The antibody Fv in this run covers one face of an Immunity protein 35 domain-containing protein from Chitinophagaceae. That face brings together the target's N-terminus and first helix, a loop leading into a short strand, and the end of the C-terminal helix.

Target sequence: MLNFEQAKVIALSKLKEIENEAKIRLAFFENDTLSFDYGWVFFYQSEEFVKTGDTQNMIGGNAPILIDKYDGNIYLTGTRKDIKEYVKIYSEFKKTWLS

Starting Fv: VH: QVQLQESGPGLVAPSQSLSITCTVSGFSLTSYPVNWVRQPPGKGLEWLGMIFVNGVTSYNSALKSRLSISKDNSKSQVFLKMNSLHTDDTARYYCARQNSPRLDYWGQGTTVTVSS VL: DIVLTQSPASLSASVGETVTITCRASGNAGKEFAWYQQKQGKSPQLLVYYVSKLADGVPSRFSGSGSGTQYSLKINSLQPDDFGSYYCQHIGETHTFGGGTKLEIK

Both the structures and the effects on binding come from computer prediction, and none of them is a measurement. HC and LC denote the binder's heavy and light chains, each numbered sequentially rather than by an antibody scheme. Every variant is built on the incumbent, the best design so far, and compared with it.

The first variant is HC P33L, in CDR-H1, where the proline rests against target D71. Predicted binding is much weaker, and no reliable pose emerges. Leucine may be too bulky for the space beside D71, or the loop may depend on proline's rigidity.

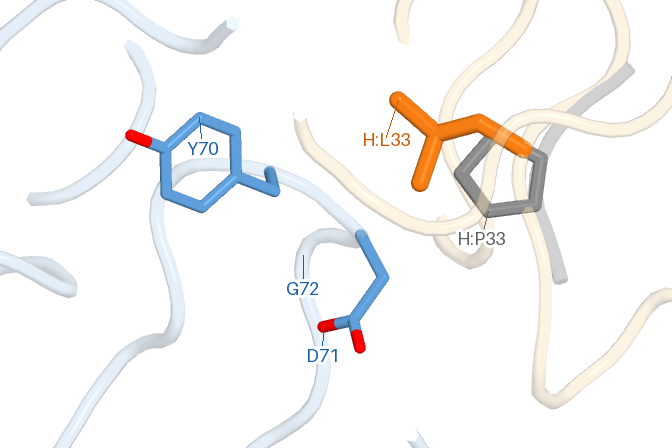
HC P33L, laid onto the earlier design's pose near target Y70, D71 and G72, with the old side chain gray, the new one orange and target residues blue. Only one of the repeated predictions is pictured each time, with dashes for its possible hydrogen bonds; a bond that most other predictions lack is treated as absent in the text.

HC P33I replaces the same proline, and its contact with target D71, with a β-branched side chain. This is predicted to be severely damaging, again leaving the complex without a dependable pose. Moving the branch point evidently does not make a larger aliphatic residue fit, and the starting design remains the incumbent.

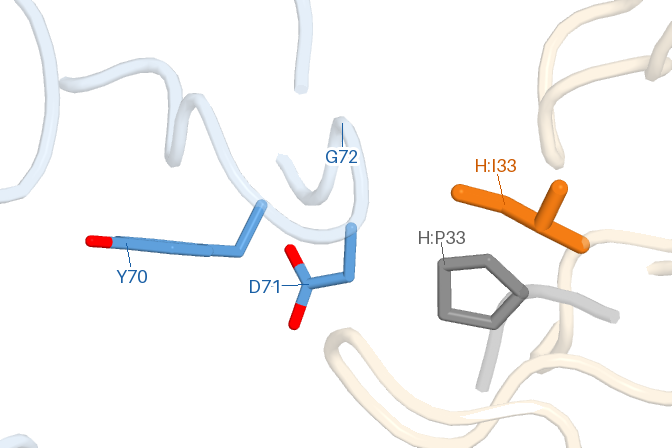
HC P33I with target Y70, D71 and G72.

In CDR-H3, HC S100D puts a negative charge on a serine that lies against target Y70. The variant is inferior by the score. The aspartate touches target Y70 and L98 and forms a salt bridge with K94, but it also sits near target D68 and D71. Repulsion from those acids probably outweighs the new ion pair. Elsewhere, HC V56 leaves target L2, HC R102 stops packing against target L98, and LC K31 loses its salt bridge to target D37.

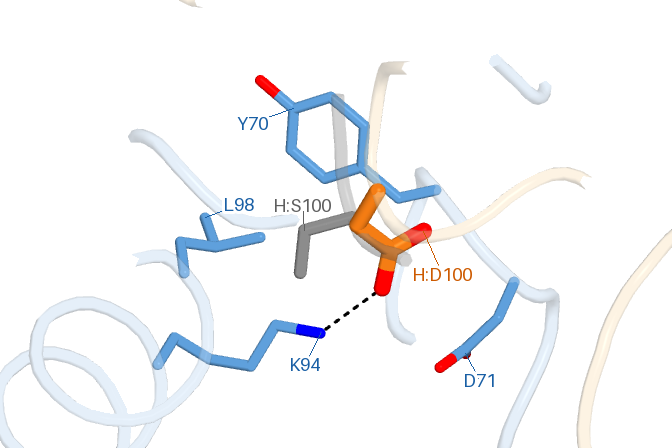
HC S100D among target Y70, D71, K94 and L98.

HC N99L removes a CDR-H3 asparagine that hydrogen-bonds to the backbone of target S99, the C-terminal residue. Predicted binding is far weaker, and the binder cannot be placed with confidence. Leucine's side chain cannot make that hydrogen bond, although without a pose this is only a tentative explanation.

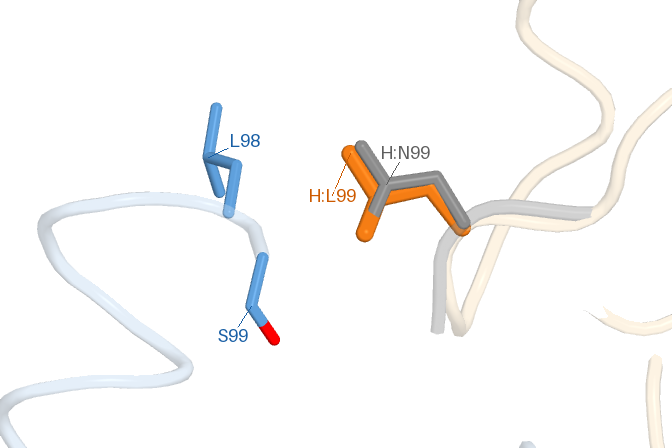
HC N99L overlaid on the earlier design's pose, beside target L98 and S99.

Further along the loop, HC R102L replaces an arginine that lies against target L98 and hydrogen-bonds to its backbone. The mutation is predicted to be tolerated, with no real gain or loss. The leucine makes no consistent contact with the target, which suggests that the arginine's contacts add little. It is not carried forward.

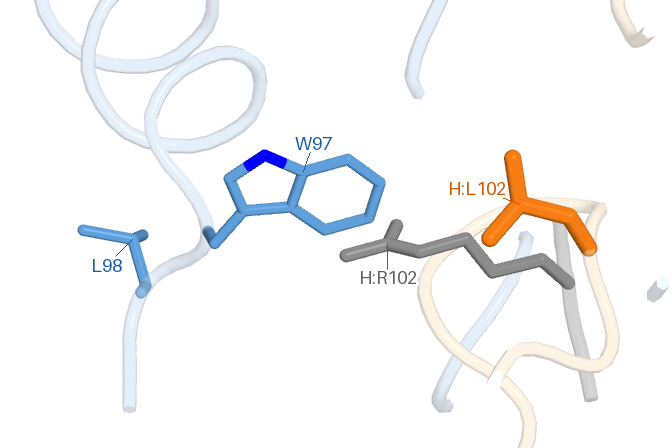
HC R102L near target W97 and L98.

HC N54Q lengthens by one methylene a CDR-H2 side chain that touches target I10. Predicted binding is stronger, and this variant becomes the incumbent. The glutamine reaches both I10 and I74 of the target, so the extra length probably lets it span nonpolar surface on the helix and the strand.

The surrounding contacts shift too. The HC T57 backbone and HC S58 gain hydrogen bonds to target Q6, and LC E32 now packs against target M1. The packing of HC V56 on target L2 and of HC R102 on target L98 disappears, as does the salt bridge from LC K31 to target D37. The same losses accompany HC S100D, so they are unlikely to decide either outcome alone.

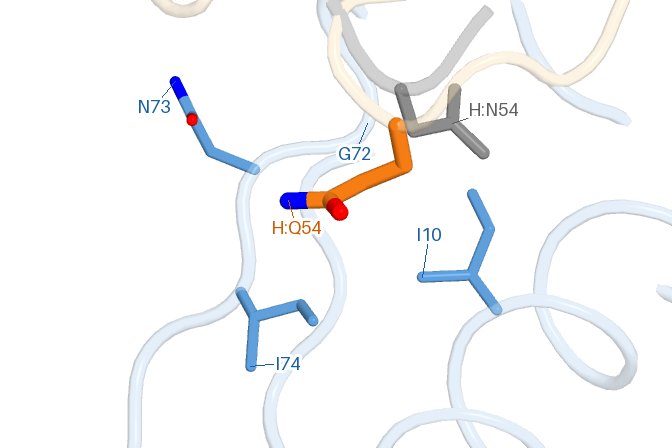
HC N54Q with target I10, G72, N73 and I74.

HC N99Y alters an asparagine that, in the new incumbent, only grazes target W97. Predicted binding is essentially unchanged, and the asparagine stays. The tyrosine lies against W97 and hydrogen-bonds to its backbone, to no net benefit. A side chain able to donate a hydrogen bond may suit this site better than leucine, but the two mutations are made on different incumbents, and the contacts do not settle the matter.

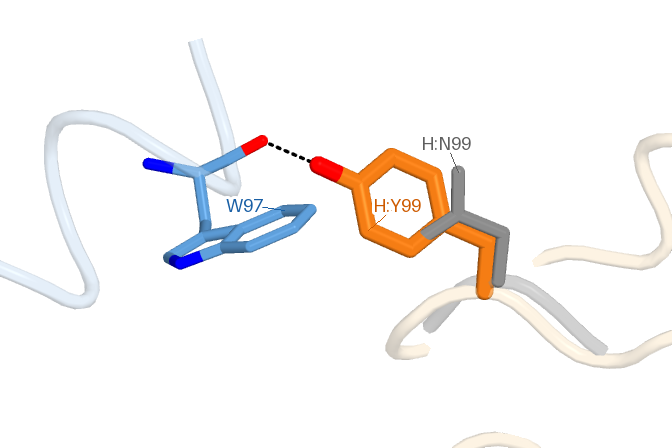
HC N99Y beside target W97.

HC S31D adds a charge in CDR-H1, at a serine that is only just in reach of target N73. It is predicted to be neutral and is not kept. The aspartate is equally remote, as would be expected at the rim of the interface.

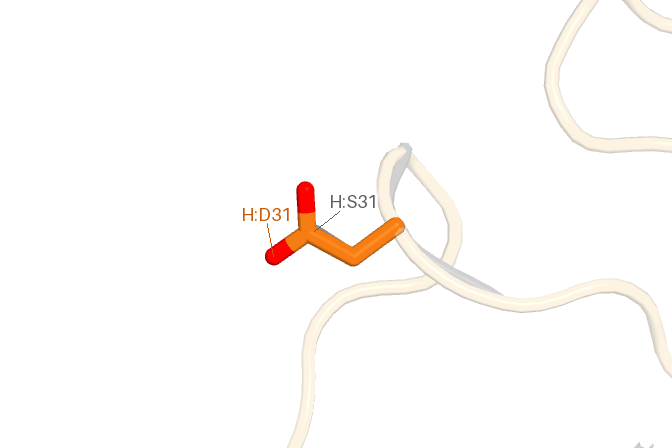
HC S31D, with no target residue close enough to be drawn.

Back in CDR-H2, HC V53K replaces a valine that lies along target D71, G72 and N73 and makes a main-chain hydrogen bond with D71's backbone. The mutation is predicted to be damaging. Lysine still touches D71 and N73 and gains a hydrogen bond to N73, but the main-chain bond is lost and no salt bridge to D71 forms.

HC F52 also lets go of target Y70, and HC Q54 of target I74. New contacts from HC Q54 to the target G72 backbone and from LC K53 to target S99 do not compensate. The long side chain seems to disturb the close fit of CDR-H2.

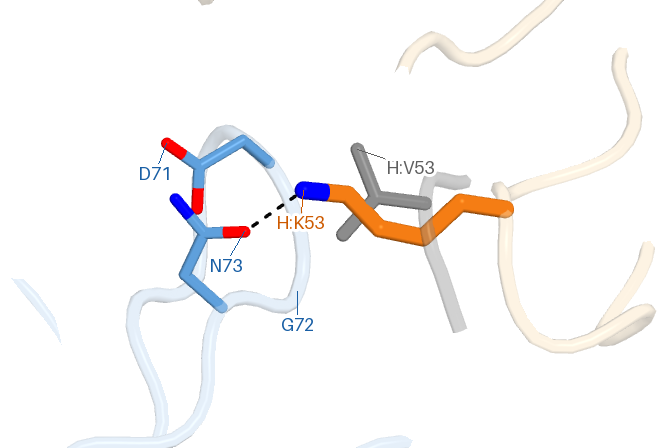
HC V53K against target D71, G72 and N73.

LC G92K adds a side chain in CDR-L3, where the glycine shares a backbone-to-backbone hydrogen bond with target M1. By the score it is level with the incumbent, which stands. The lysine keeps that bond and adds nothing, consistent with a contact that needs only the main chain.

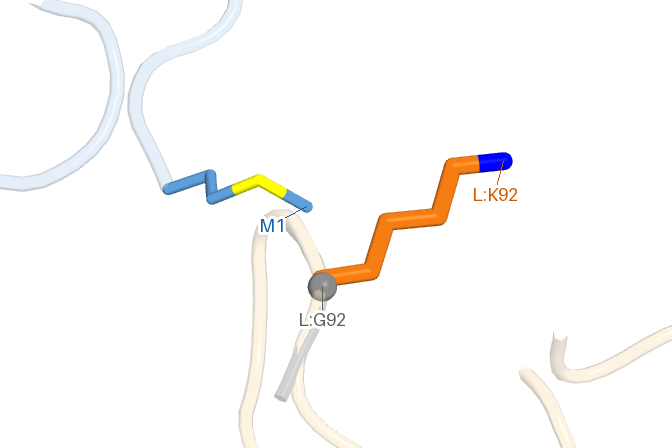
LC G92K next to target M1.

In the same loop, LC H95Y exchanges a histidine that brushes target M1 for a larger ring. This is predicted to be tolerated, without improving on the incumbent. The tyrosine also makes only glancing contact with M1, probably too little to matter.

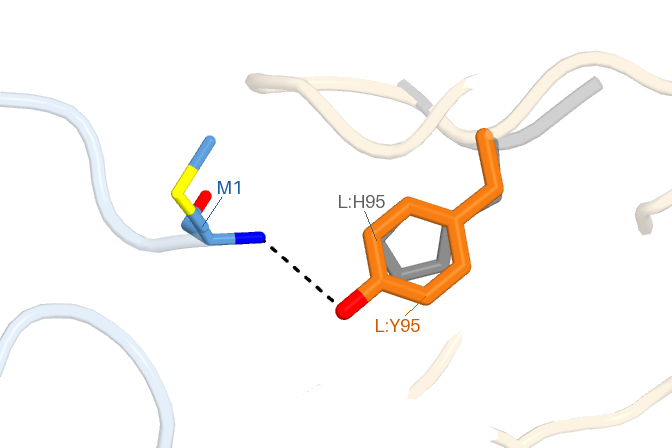
LC H95Y near target M1.

HC F52K replaces a CDR-H2 phenylalanine that packs against target M1, L2, Y70 and D71. Predicted binding is drastically weaker, and no trustworthy pose remains. The ring bridges the target's N-terminus and its loop, and a flexible, charged chain is probably a poor substitute in that largely nonpolar space, even with D71 nearby.

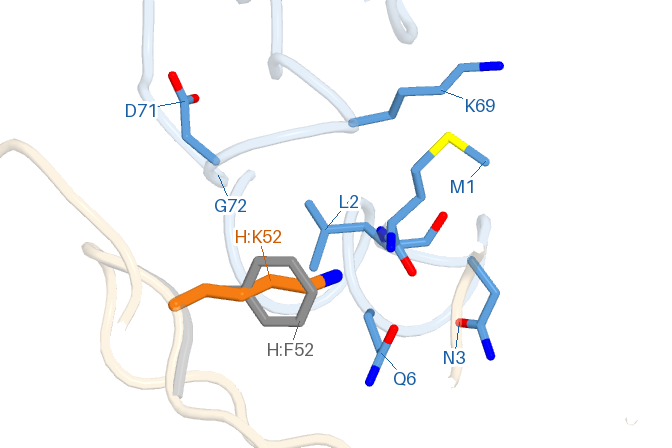
HC F52K placed on the earlier design's pose, with target residues including M1, L2, K69 and D71.

HC P33R brings a positive charge to the position where proline touches target D71. The variant is far inferior by the score and yields no convincing pose. An ion pair with D71 might look attractive, but all three larger residues fare very poorly here, which points to limited room or a need for proline's backbone geometry.

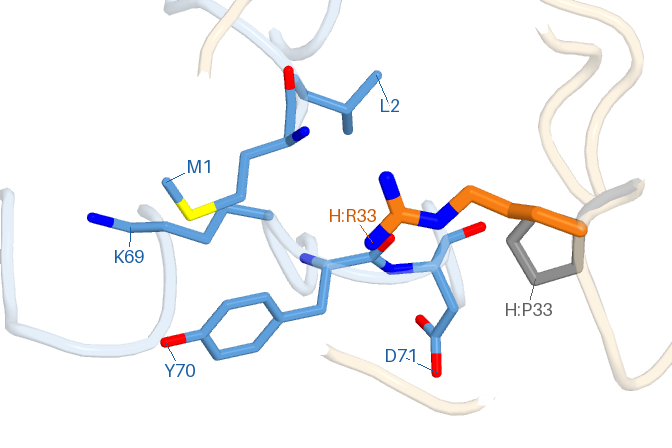
HC P33R superposed on the earlier design's pose, with target M1, L2, K69, Y70 and D71.

HC Q54G removes the side chain that spans target I10 and I74. This is predicted to be highly damaging, and the binding mode becomes uncertain. Glycine offers no side chain for packing and may also loosen the loop. The order of glutamine, then asparagine, then glycine supports the idea that reach matters here.

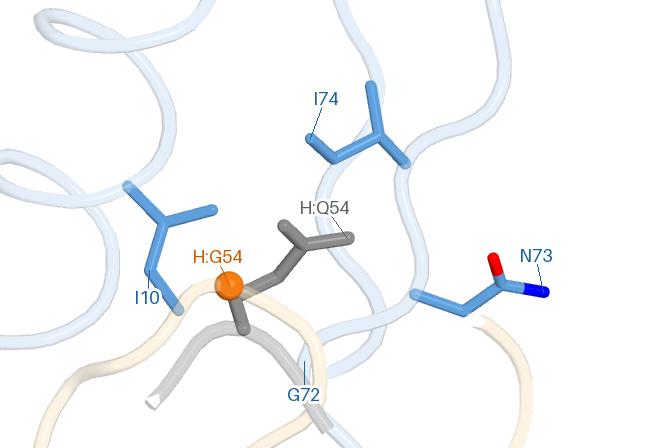
HC Q54G with target I10, G72, N73 and I74.

HC S58K swaps a CDR-H2 serine that hydrogen-bonds to target Q6 for a long, basic residue. Predicted binding is much weaker, with no well-defined complex. Lysine may be too long to preserve that bond and may crowd the target's N-terminal segment.

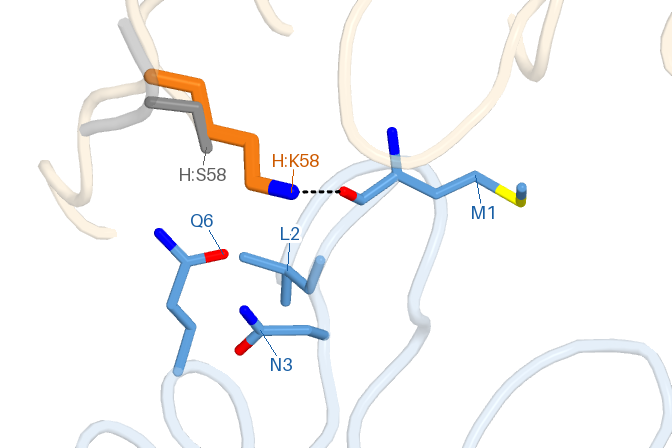
HC S58K near target M1, L2, N3 and Q6.

HC V53T replaces one methyl group with a hydroxyl on the valine that lines target D71, G72 and N73 and pairs with the D71 backbone. The mutation is predicted to be advantageous and joins HC N54Q in the incumbent. Threonine keeps the main-chain bond and the packing on D71 and N73, while adding hydrogen bonds to the D71 backbone and to N73. HC S100 also gains a hydrogen bond to target K94. Unlike lysine, threonine retains valine's shape, which probably lets it satisfy this polar surface without displacing the loop.

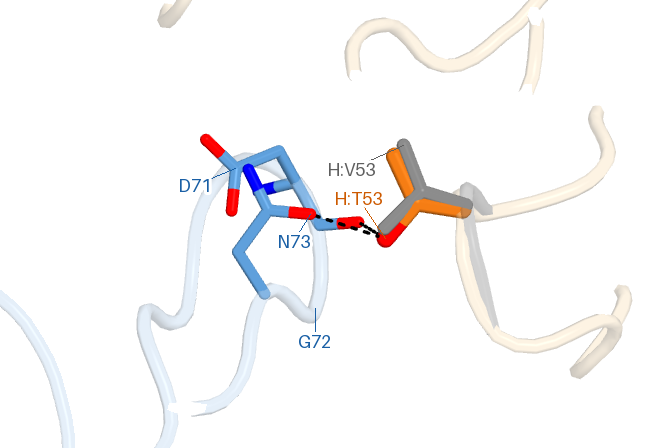
HC V53T against target D71, G72 and N73.

HC F52H puts a smaller, more polar ring in place of the phenylalanine that contacts target M1, L2, Y70 and D71. By the score, the variant is greatly inferior. Histidine holds on to M1 and L2 but loses Y70 and D71, and the HC T57 backbone no longer bonds to target Q6. Together with the lysine result, this suggests that the site needs a full-sized hydrophobic ring to engage both sides.

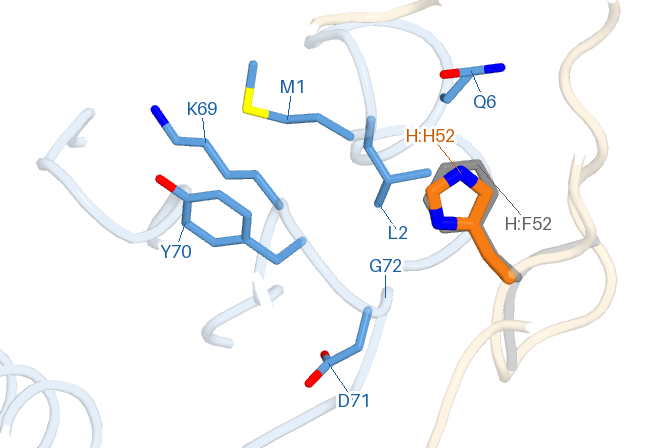
HC F52H with target residues including M1, L2, Q6, Y70 and D71.

HC S100F introduces an aromatic ring at the CDR-H3 serine, which now touches target Y70 and hydrogen-bonds to target K94. Predicted binding is stronger, and the variant takes over as incumbent. The phenylalanine gives up the hydrogen bond but packs among target Y38, Y70, K94, W97 and L98. LC Y49 and LC K53 gain contact with target L98, while HC P101 leaves target Y70. The ring appears to fill a mostly hydrophobic pocket that serine is too small to occupy, without bringing aspartate's charge near the target's acids.

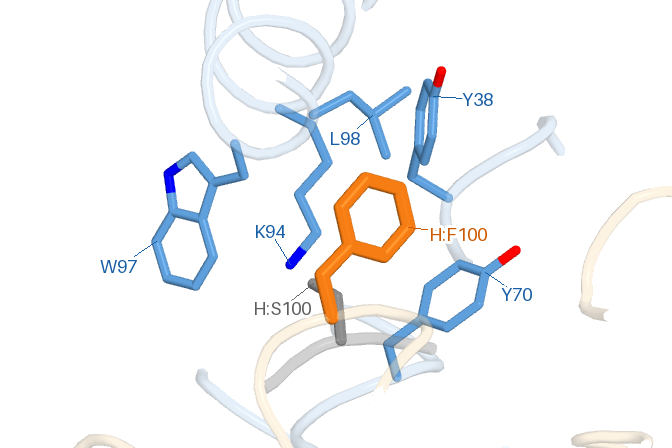
HC S100F among target Y38, Y70, K94, W97 and L98.

The best design overall carries HC V53T + N54Q + S100F and an unchanged LC. Its predicted binding is much stronger than that of the starting Fv, and its interface is modelled with confidence.

Final Fv: VH: QVQLQESGPGLVAPSQSLSITCTVSGFSLTSYPVNWVRQPPGKGLEWLGMIFTQGVTSYNSALKSRLSISKDNSKSQVFLKMNSLHTDDTARYYCARQNFPRLDYWGQGTTVTVSS VL: DIVLTQSPASLSASVGETVTITCRASGNAGKEFAWYQQKQGKSPQLLVYYVSKLADGVPSRFSGSGSGTQYSLKINSLQPDDFGSYYCQHIGETHTFGGGTKLEIK

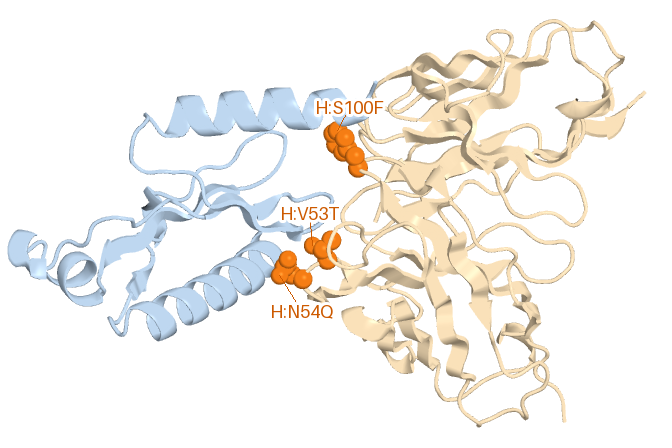
The whole final complex, with the target pale blue, the binder pale orange and the side chains that differ from the start shown as orange spheres.

On this target, the predictions favor an interface carried mainly by CDR-H2 and CDR-H3 on either side of target Y70 and D71. They favor hydrophobic rings at HC 52, between the target's N-terminus and that loop, and at HC 100, in the pocket lined by target Y38, Y70, W97 and L98. HC 53 does best with a compact hydrogen-bonding residue that preserves the backbone pairing with target D71, and HC 54 with a side chain long enough to reach both target I10 and I74. Proline is preferred at HC 33, and serine at HC 58 beside target Q6.

The mutations tried at HC 31, HC 102, LC 92 and LC 95 make little predicted difference, and HC 99 accepts tyrosine but fares badly with leucine. The predictions argue against larger residues at HC 33, lysine at HC 52, 53 or 58, histidine at HC 52, glycine at HC 54, and an acid at HC 100. At the tight positions tested, matching the target's shape is favored over adding a charge opposite to a neighboring one.